Side-chain replacements in a minibinder against a Psychromonas DUF2057 protein

The target was a DUF2057 domain-containing protein from Psychromonas.

Target sequence: MKLWNLFTFAIASMISTQALADINLTFPPQLKLQLVNEKISNSENALQLKNGQNQIAFQYKTHYRSDGERLLFTSEMILISFKGHDQNYTITLPELNSEEEFEQFNKKPQIALKDDSGKPVKFEQGKLIKEGFQLNRDLVSEVSAYNRTDKPASLHQPATIIVPANGQTEGDVAGQMLDYWYKKADEKTRAQFKARINQ

Starting binder sequence: MLPPPDPEEEEFLRLLRRRSERPGFDEFLRAAILQRYGDEEERRYFFADDFDLDSPDLDIDQGIYYLYRAYRGMSPRQRKLLRERLAE

Predicted complex (target, then binder):
């Protein structure tokens, strides 16, 4: 056996093992993507995402008939955020066929997120509601403002754990979370907490 | 054949007709329709072949028709917001 053949096989094996760290998120055609992690995106049916916390903004769009007319349903702008790691994830949406179902969906969007095994995955959701009828909506600015709040689907919510880079301990993360919640509490709650820990 | 408008839809059409008397109504129509039908594939699906949203000579009567159809597909909240915008 020639020595050159062994080197060729070893190189090919090493290359094939390095493409493993990412999330693939798939979703139905009615999900009209607008933003991914605060950036404009119009990808259809699938996204490649990095491990960790991810946020998307989208609308549900579908055609329907009412009184013999063909109409377009477009939902309110929906945010979801979830934490993922080295798996395929799937969003599912209901099939909506009537104005009553559209109205219920706008009030309480029925969204499911599943992993490779078909098991439910925890995620947070929210809606972007803008006062007035907006002709030139700036979704990047709206999502940026949303993400400066502590609303559940915020990308930068401290309660969603961002694992620090190598070199930080679990204690450091717990300390940061305690500091955040202590500062966020009102004066009465902080005083009660101080009284407890001084016992 | 379209059913007759209900009282809320009649108010929308009245507000829209009043707005059409102002300068820049063609630009308002263009923006409002584009907001609803922002995808070119949707525009091809919903619009007649002779309606061109980008035409410098926008067909106002067709534009009103398409905005009315968009209005009918809006939620009660979105309808109220558009009526309020038209009343400004």
């Amino acid at each position: 056996m020639k020595l050159w053949n062994l080197f060729t096989f070893a190189i090919a094996s090493m290359i094939s093992t390095q493409a493993l760290a990412d999330i693939n998120l798939t979703f139905p055609p009615q999900l009209k993507l607008q933003l991914v992690n605060e950036k404009i995106s119009n990808s259809e049916n699938a996204l490649q995402l990095k491990n960790g916390q991810n946020q998307i903004a989208f609308q549900y769009k579908t055609h329907y008939r009412s009184d013999g007319e063909r109409l377009l349903f477009t939902s309110e702008m929906i945010l979801i955020s979830f934490k993922g790691h080295d798996q395929n994830y799937t969003i599912t949406l209901p099939e909506l066929n009537s104005e009553e179902e559209f109205e219920q969906f706008n009030k309480k969007p029925q969204i499911a997120l599943k992993d490779d095994s078909g098991k439910p995955v925890k995620f947070e959701q929210g809606k972007l509601i803008k006062e007035g009828f907006q002709l030139n909506r700036d979704l990047v600015s709206e999502v940026s403002a949303y993400n400066r709040t502590d609303k559940p689907a915020s990308l930068h919510q401290p309660a969603t754990i961002i694992v620090p880079a190598n070199g930080q301990t679990e204690g450091d993360v717990a300390g940061q979370m305690l500091d955040y919640w202590y500062k966020k509490a009102d004066e009465k709650t902080r005083a009660q907490f101080k009284a407890r820990i001084n016992q | 054949m379209l059913p007759p408008p209900d009282p809320e839809e009649e108010e929308f059409l009245r507000l829209l007709r009043r707005r059409s008397e102002r300068p820049g109504f063609d630009e308002f129509l263009r923006a409002a329709i584009l907001q609803r039908y922002g995808d070119e594939e949707e525009r091809r699906y919903f619009f007649a072949d002779d309606f061109d949203l980008d035409s410098p000579d926008l067909d106002i009567d067709q534009g009103i028709y398409y905005l009315y159809r968009a209005y009918r597909g809006m939620s009660p909240r979105q309808r109220k917001l558009l009526r309020e915008r038209l009343a400004e």

All structures and statements about binding here came from computation, and none from experiment.

The first variant carried F28->Y in the binder's second helix, where the phenylalanine rested against target L135. Predicted binding was weaker than for the starting design, which remained the baseline. The variant could not be placed on the target with confidence, so the cause is uncertain, but a hydroxyl may be costly to bury beside a leucine.

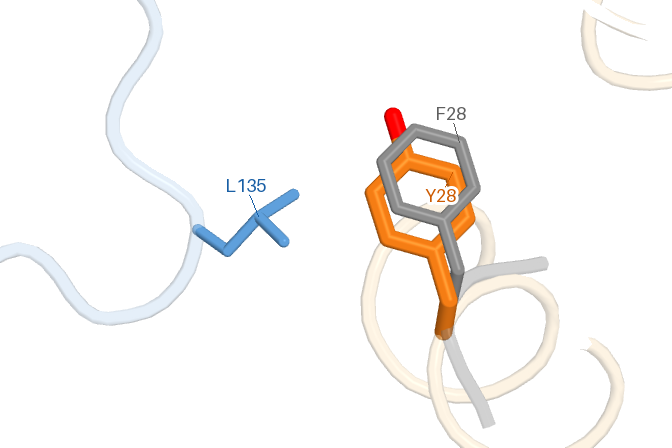
F28->Y overlaid on the baseline's pose near target L135, with the old side chain in gray, the new one in orange and the target in blue. Each close-up shows one of several predicted models, with close polar atoms joined by dashes; the text goes by what most predictions agree on, which may be fewer bonds.

G73->W altered a glycine in the fourth helix that only grazed target Y64, L72 and F73. This variant came out behind in the prediction and also lacked a reliable pose. Glycine probably let the helix approach the target's strands more closely than a bulky indole could.

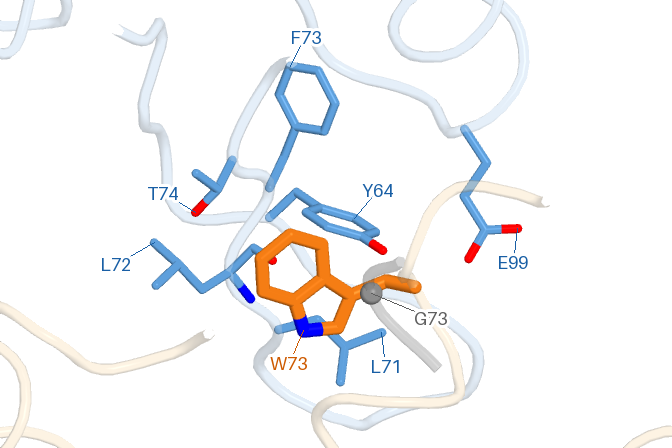
G73->W overlaid on the baseline's pose, with target Y64, L71, L72, F73, T74 and E99.

In the second helix, R36->Q replaced an arginine that hydrogen-bonded to the backbone of target L72. The modelled interaction got stronger, and the variant became the baseline. The glutamine made only marginal contact with target K61, L72, T74 and F133, so no new bond explained the gain. Removing a positive charge near target K61 may have helped.

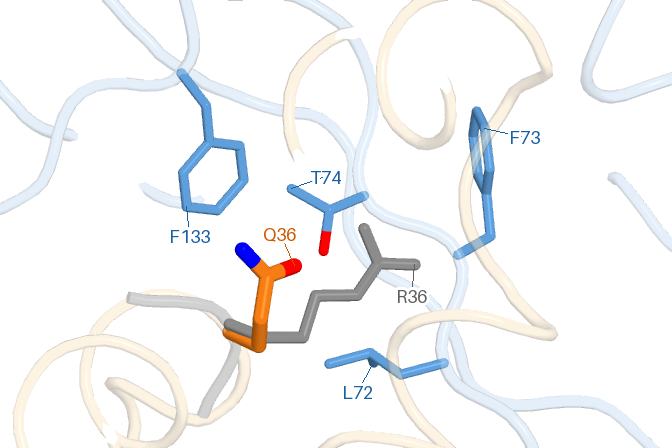
R36->Q beside target L72, F73, T74 and F133.

Y45->N changed a third-helix tyrosine that lay against target H63 and R70 and formed a backbone hydrogen bond with the latter. The replacement was expected to reduce affinity. No dependable binding arrangement emerged, which suggests that the small, polar asparagine could not stand in for the packing of the ring.

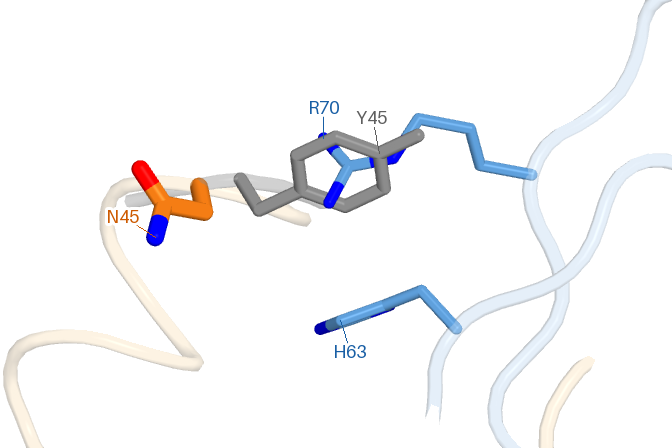
Y45->N with target H63 and R70.

P3->L/P76->K exchanged two prolines, one in the N-terminal loop against target D67 and one in the fifth helix just within reach of target E103. The pair came out ahead in the prediction, and both were carried forward. Binder L3 still touched D67, while K76 packed against E103 and made a backbone hydrogen bond with it. Binder Q35 and G73 gained hydrogen bonds to the backbones of target N136 and T74, respectively, although binder D39 drew near the like-charged target E44. Lysine plausibly suited its acidic neighbor, but neither replacement was tested alone.

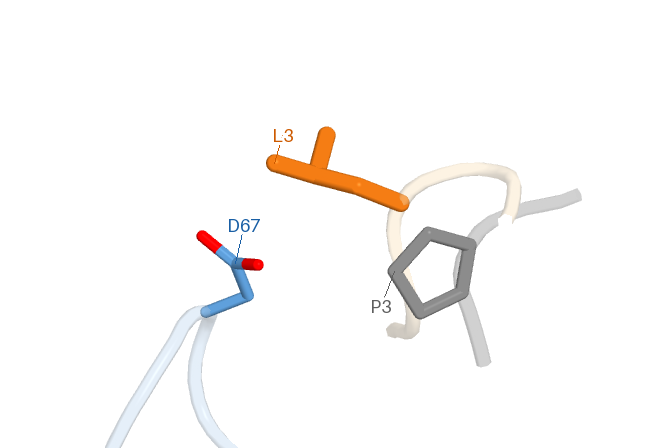
P3->L next to target D67.

F46->V shortened a third-helix residue whose ring contacted target H63, R70, L71 and L72. The modelled interaction got weaker. Valine merely brushed H63, and binder L3 lost its contact with target D67. A short, branched side chain apparently could not span the strand surface that phenylalanine had covered.

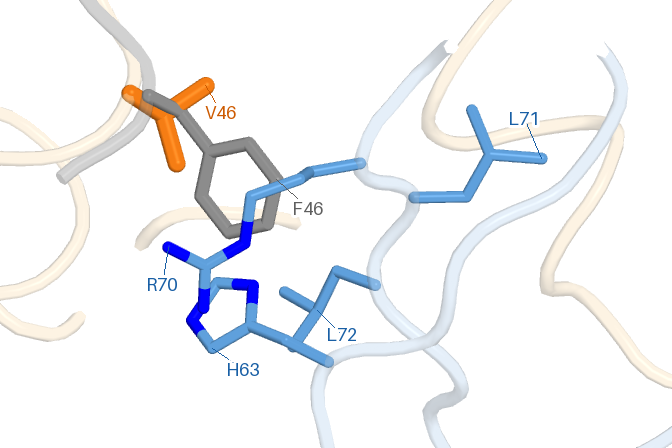
F46->V among target H63, R70, L71 and L72.

R69->L removed a fourth-helix arginine that formed a salt bridge with target E69, touched L71 and hydrogen-bonded to the backbone of R70, close to that residue's positive charge. Predicted binding was essentially unchanged, and the baseline was kept. Leucine retained only the L71 contact. Elsewhere, binder F12 and A32 met target F133 and binder Q36 bonded to the backbone of target G132, while the links from binder Q35 to target N136 and from binder K76 to target E103 disappeared. Lost attractions may have been offset by the new contacts and reduced repulsion.

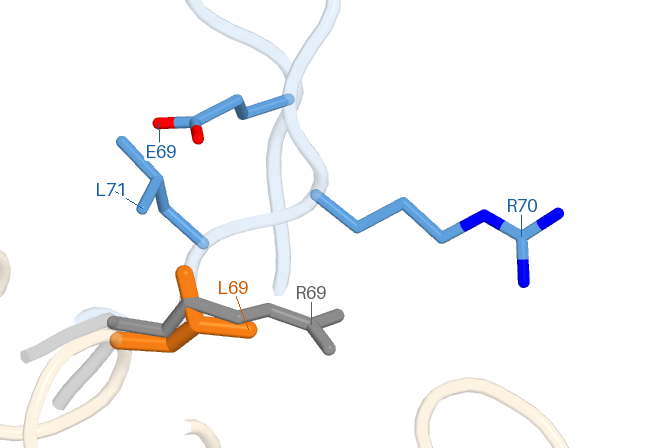
R69->L with target E69, R70 and L71.

G38->E/E40->Q combined changes at a loop glycine that lightly touched target K61 and a third-helix glutamate with no lasting target contact. The variant came out about level with the baseline in the prediction and was not retained. Binder E38 formed a hydrogen bond with target Q34, whereas Q40 found no steady partner. The new bond may have offered little advantage over hydrogen bonding to water.

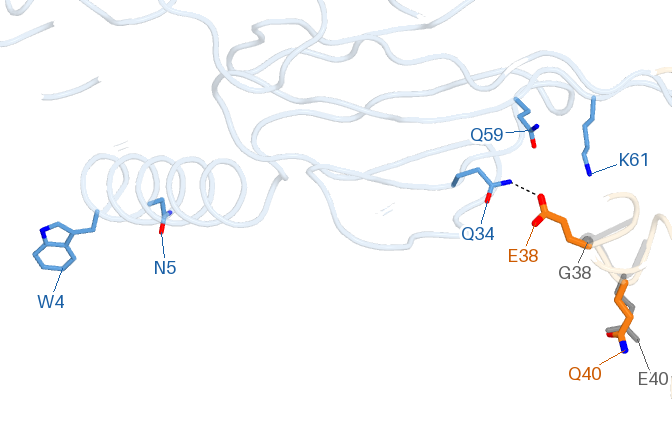
G38->E/E40->Q with target W4, N5, Q34, Q59 and K61.

In F46->V/R79->T, the residues replaced were the phenylalanine covering target H63, R70, L71 and L72 and a fifth-helix arginine salt-bridged to target E103. Together the replacements were expected to reduce affinity. Valine scarcely reached R70, threonine made no stable contact, and binder D39 lost its salt bridge to target K32. Because the valine had already been unfavorable alone, any separate cost of the threonine remained unclear.

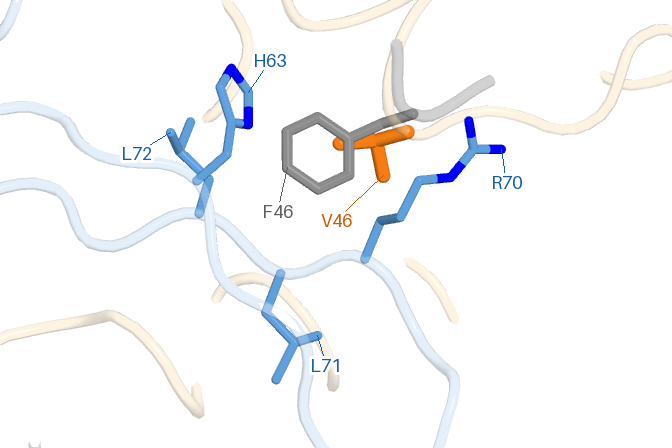
F46->V from the double variant, with target H63, R70, L71 and L72.

R77->P replaced a fifth-helix arginine that paired with target E76, lay against I129 and hydrogen-bonded to the backbone of K130. Predicted binding was weaker. Proline kept only faint contact with E76 and I129, and the hydrogen bonds from binder Q35 to target N136 and from binder K76 to target E103 were lost. New packing around target F133 and Q134 evidently did not compensate. Proline offers neither a charge nor a hydrogen-bond donor, and it may also have disturbed the local backbone.

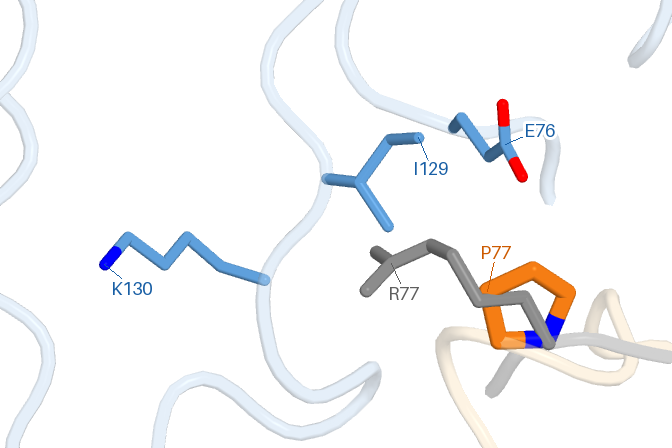
R77->P near target E76, I129 and K130.

Q36->F/S75->A changed a glutamine that made a backbone hydrogen bond with target K61, along with a loop serine that hydrogen-bonded to target E76 and touched N106. The modelled interaction stayed about as strong, and neither replacement was kept. Phenylalanine settled against target L72 and T74, and alanine held only the N106 contact. Binder R72 gained a bond to the backbone of target S66, while binder G73 lost its bond to T74. Added packing may have balanced the lost polar contacts.

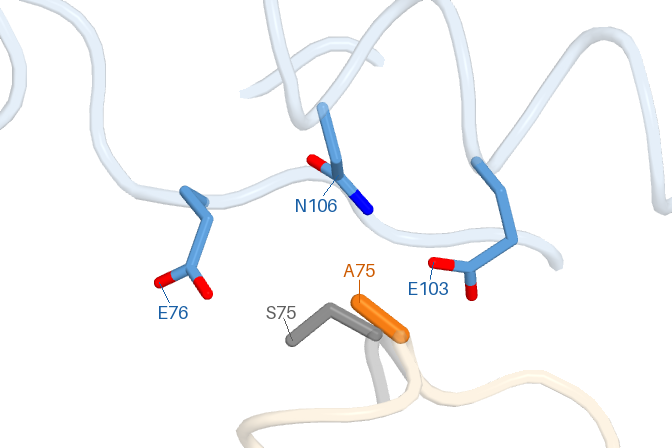
S75->A with target E76, E103 and N106.

R69->W put an indole in place of the arginine that engaged target E69, R70 and L71. Little change in affinity was expected, so the baseline stood. Tryptophan lay against E69 and L71, and binder R72 gained a salt bridge to target E99. Arginine, leucine and tryptophan all touched L71, suggesting that packing there could suffice without a charge.

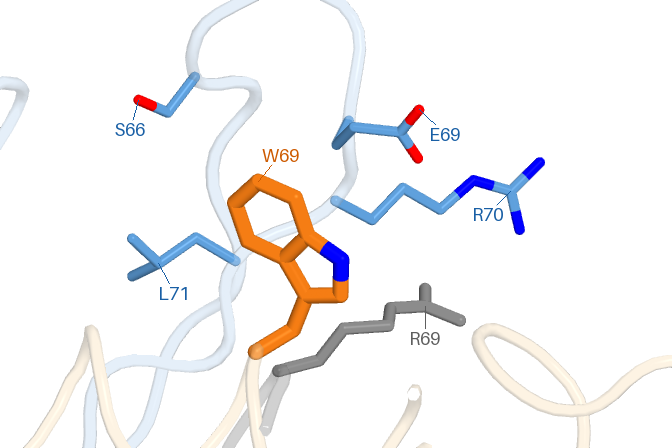
R69->W beside target S66, E69, R70 and L71.

L81->A trimmed a fifth-helix leucine that rested on target G132 and F133. The replacement was expected to enhance affinity and entered the baseline. Alanine preserved both contacts. Binder Y45 gained a hydrogen bond to target H63, binder R69 a backbone-to-backbone bond with target L72, and binder R72 a salt bridge to target E99, although binder L3 left target D67. The smaller side chain may have let the whole binder seat more snugly.

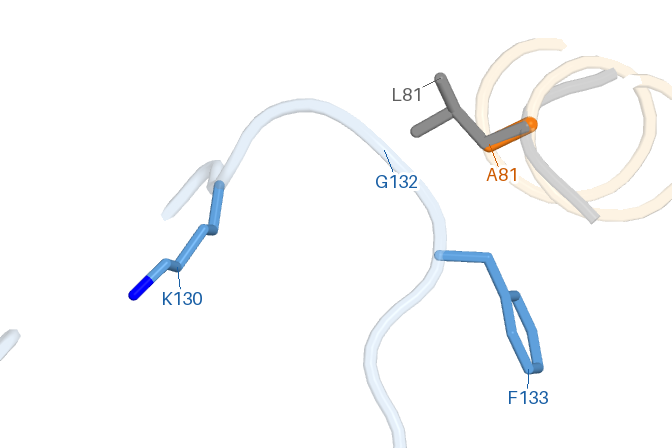
L81->A with target K130, G132 and F133.

Y45->F removed the hydroxyl from the tyrosine, which now hydrogen-bonded to target H63 in addition to its packing on H63 and R70 and its backbone bond with R70. The variant came out behind in the prediction. The ring still touched both residues, but both hydrogen bonds vanished, as did the bond between binder R69 and target L72. Binder R72 switched from target E99 to E69, and binder L3 regained target D67. The hydroxyl may have helped hold the binder in register with the strands.

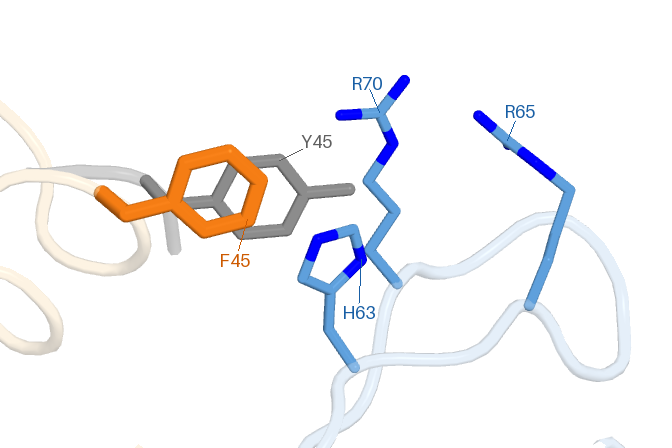
Y45->F near target H63, R65 and R70.

Y45->R exchanged the same tyrosine, seated on target H63 and R70, for a flexible, positively charged residue. The modelled interaction weakened. Arginine kept the packing and the hydrogen bond to H63, but the backbone bond with R70 was lost, along with that between binder R69 and target L72. Bonding to H63 therefore seemed insufficient without the aromatic ring, and a positive charge near R70 may have added a penalty.

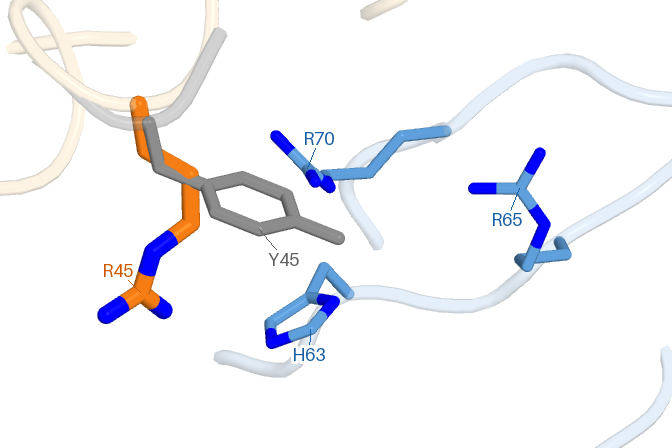
Y45->R near target H63, R65 and R70.

The best design overall carried P3->L/R36->Q/P76->K/L81->A. Its predicted binding was far stronger than that of the starting design, and its interface was modelled with confidence.

Final binder sequence: MLLPPDPEEEEFLRLLRRRSERPGFDEFLRAAILQQYGDEEERRYFFADDFDLDSPDLDIDQGIYYLYRAYRGMSKRQRKALRERLAE

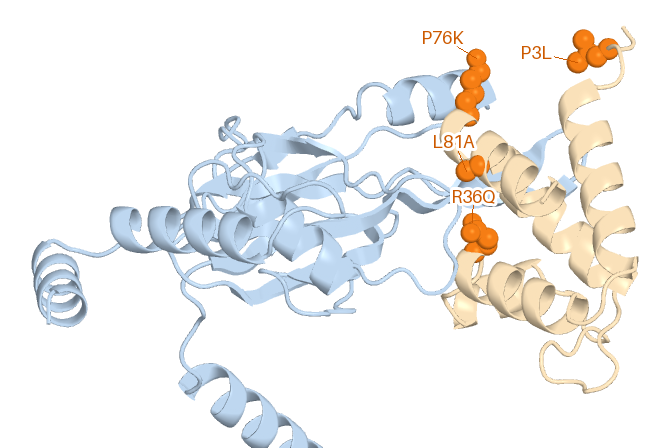
The whole final complex, with the target in pale blue, the binder in pale orange and the side chains that differ from the start as orange spheres.

Against this target, the predictions favored a binder that engaged two surfaces. On the strands bearing target H63 and R70 to T74, they preferred tyrosine at binder position 45, with both its ring and its hydroxyl, phenylalanine at 46 and glycine at 73. Glutamine was preferred to arginine at 36, while 69 accepted arginine, leucine or tryptophan. On the target loop from I129 to N136, they favored phenylalanine at binder position 28, a small alanine at 81 and arginine at 77, which also paired with target E76. Binder Q35, L82 and R85 contacted this loop too, but were never varied. Leucine at 3 and lysine at 76, the latter beside target E103, were supported only as a pair.

The predictions argued against bulk at binder position 73, a hydroxyl at 28, proline at 77, a short side chain at 46, and asparagine, phenylalanine or arginine at 45. A new contact did not by itself ensure stronger predicted binding, and smaller side chains were favored at 36 and 81, even though the original residues already touched the target.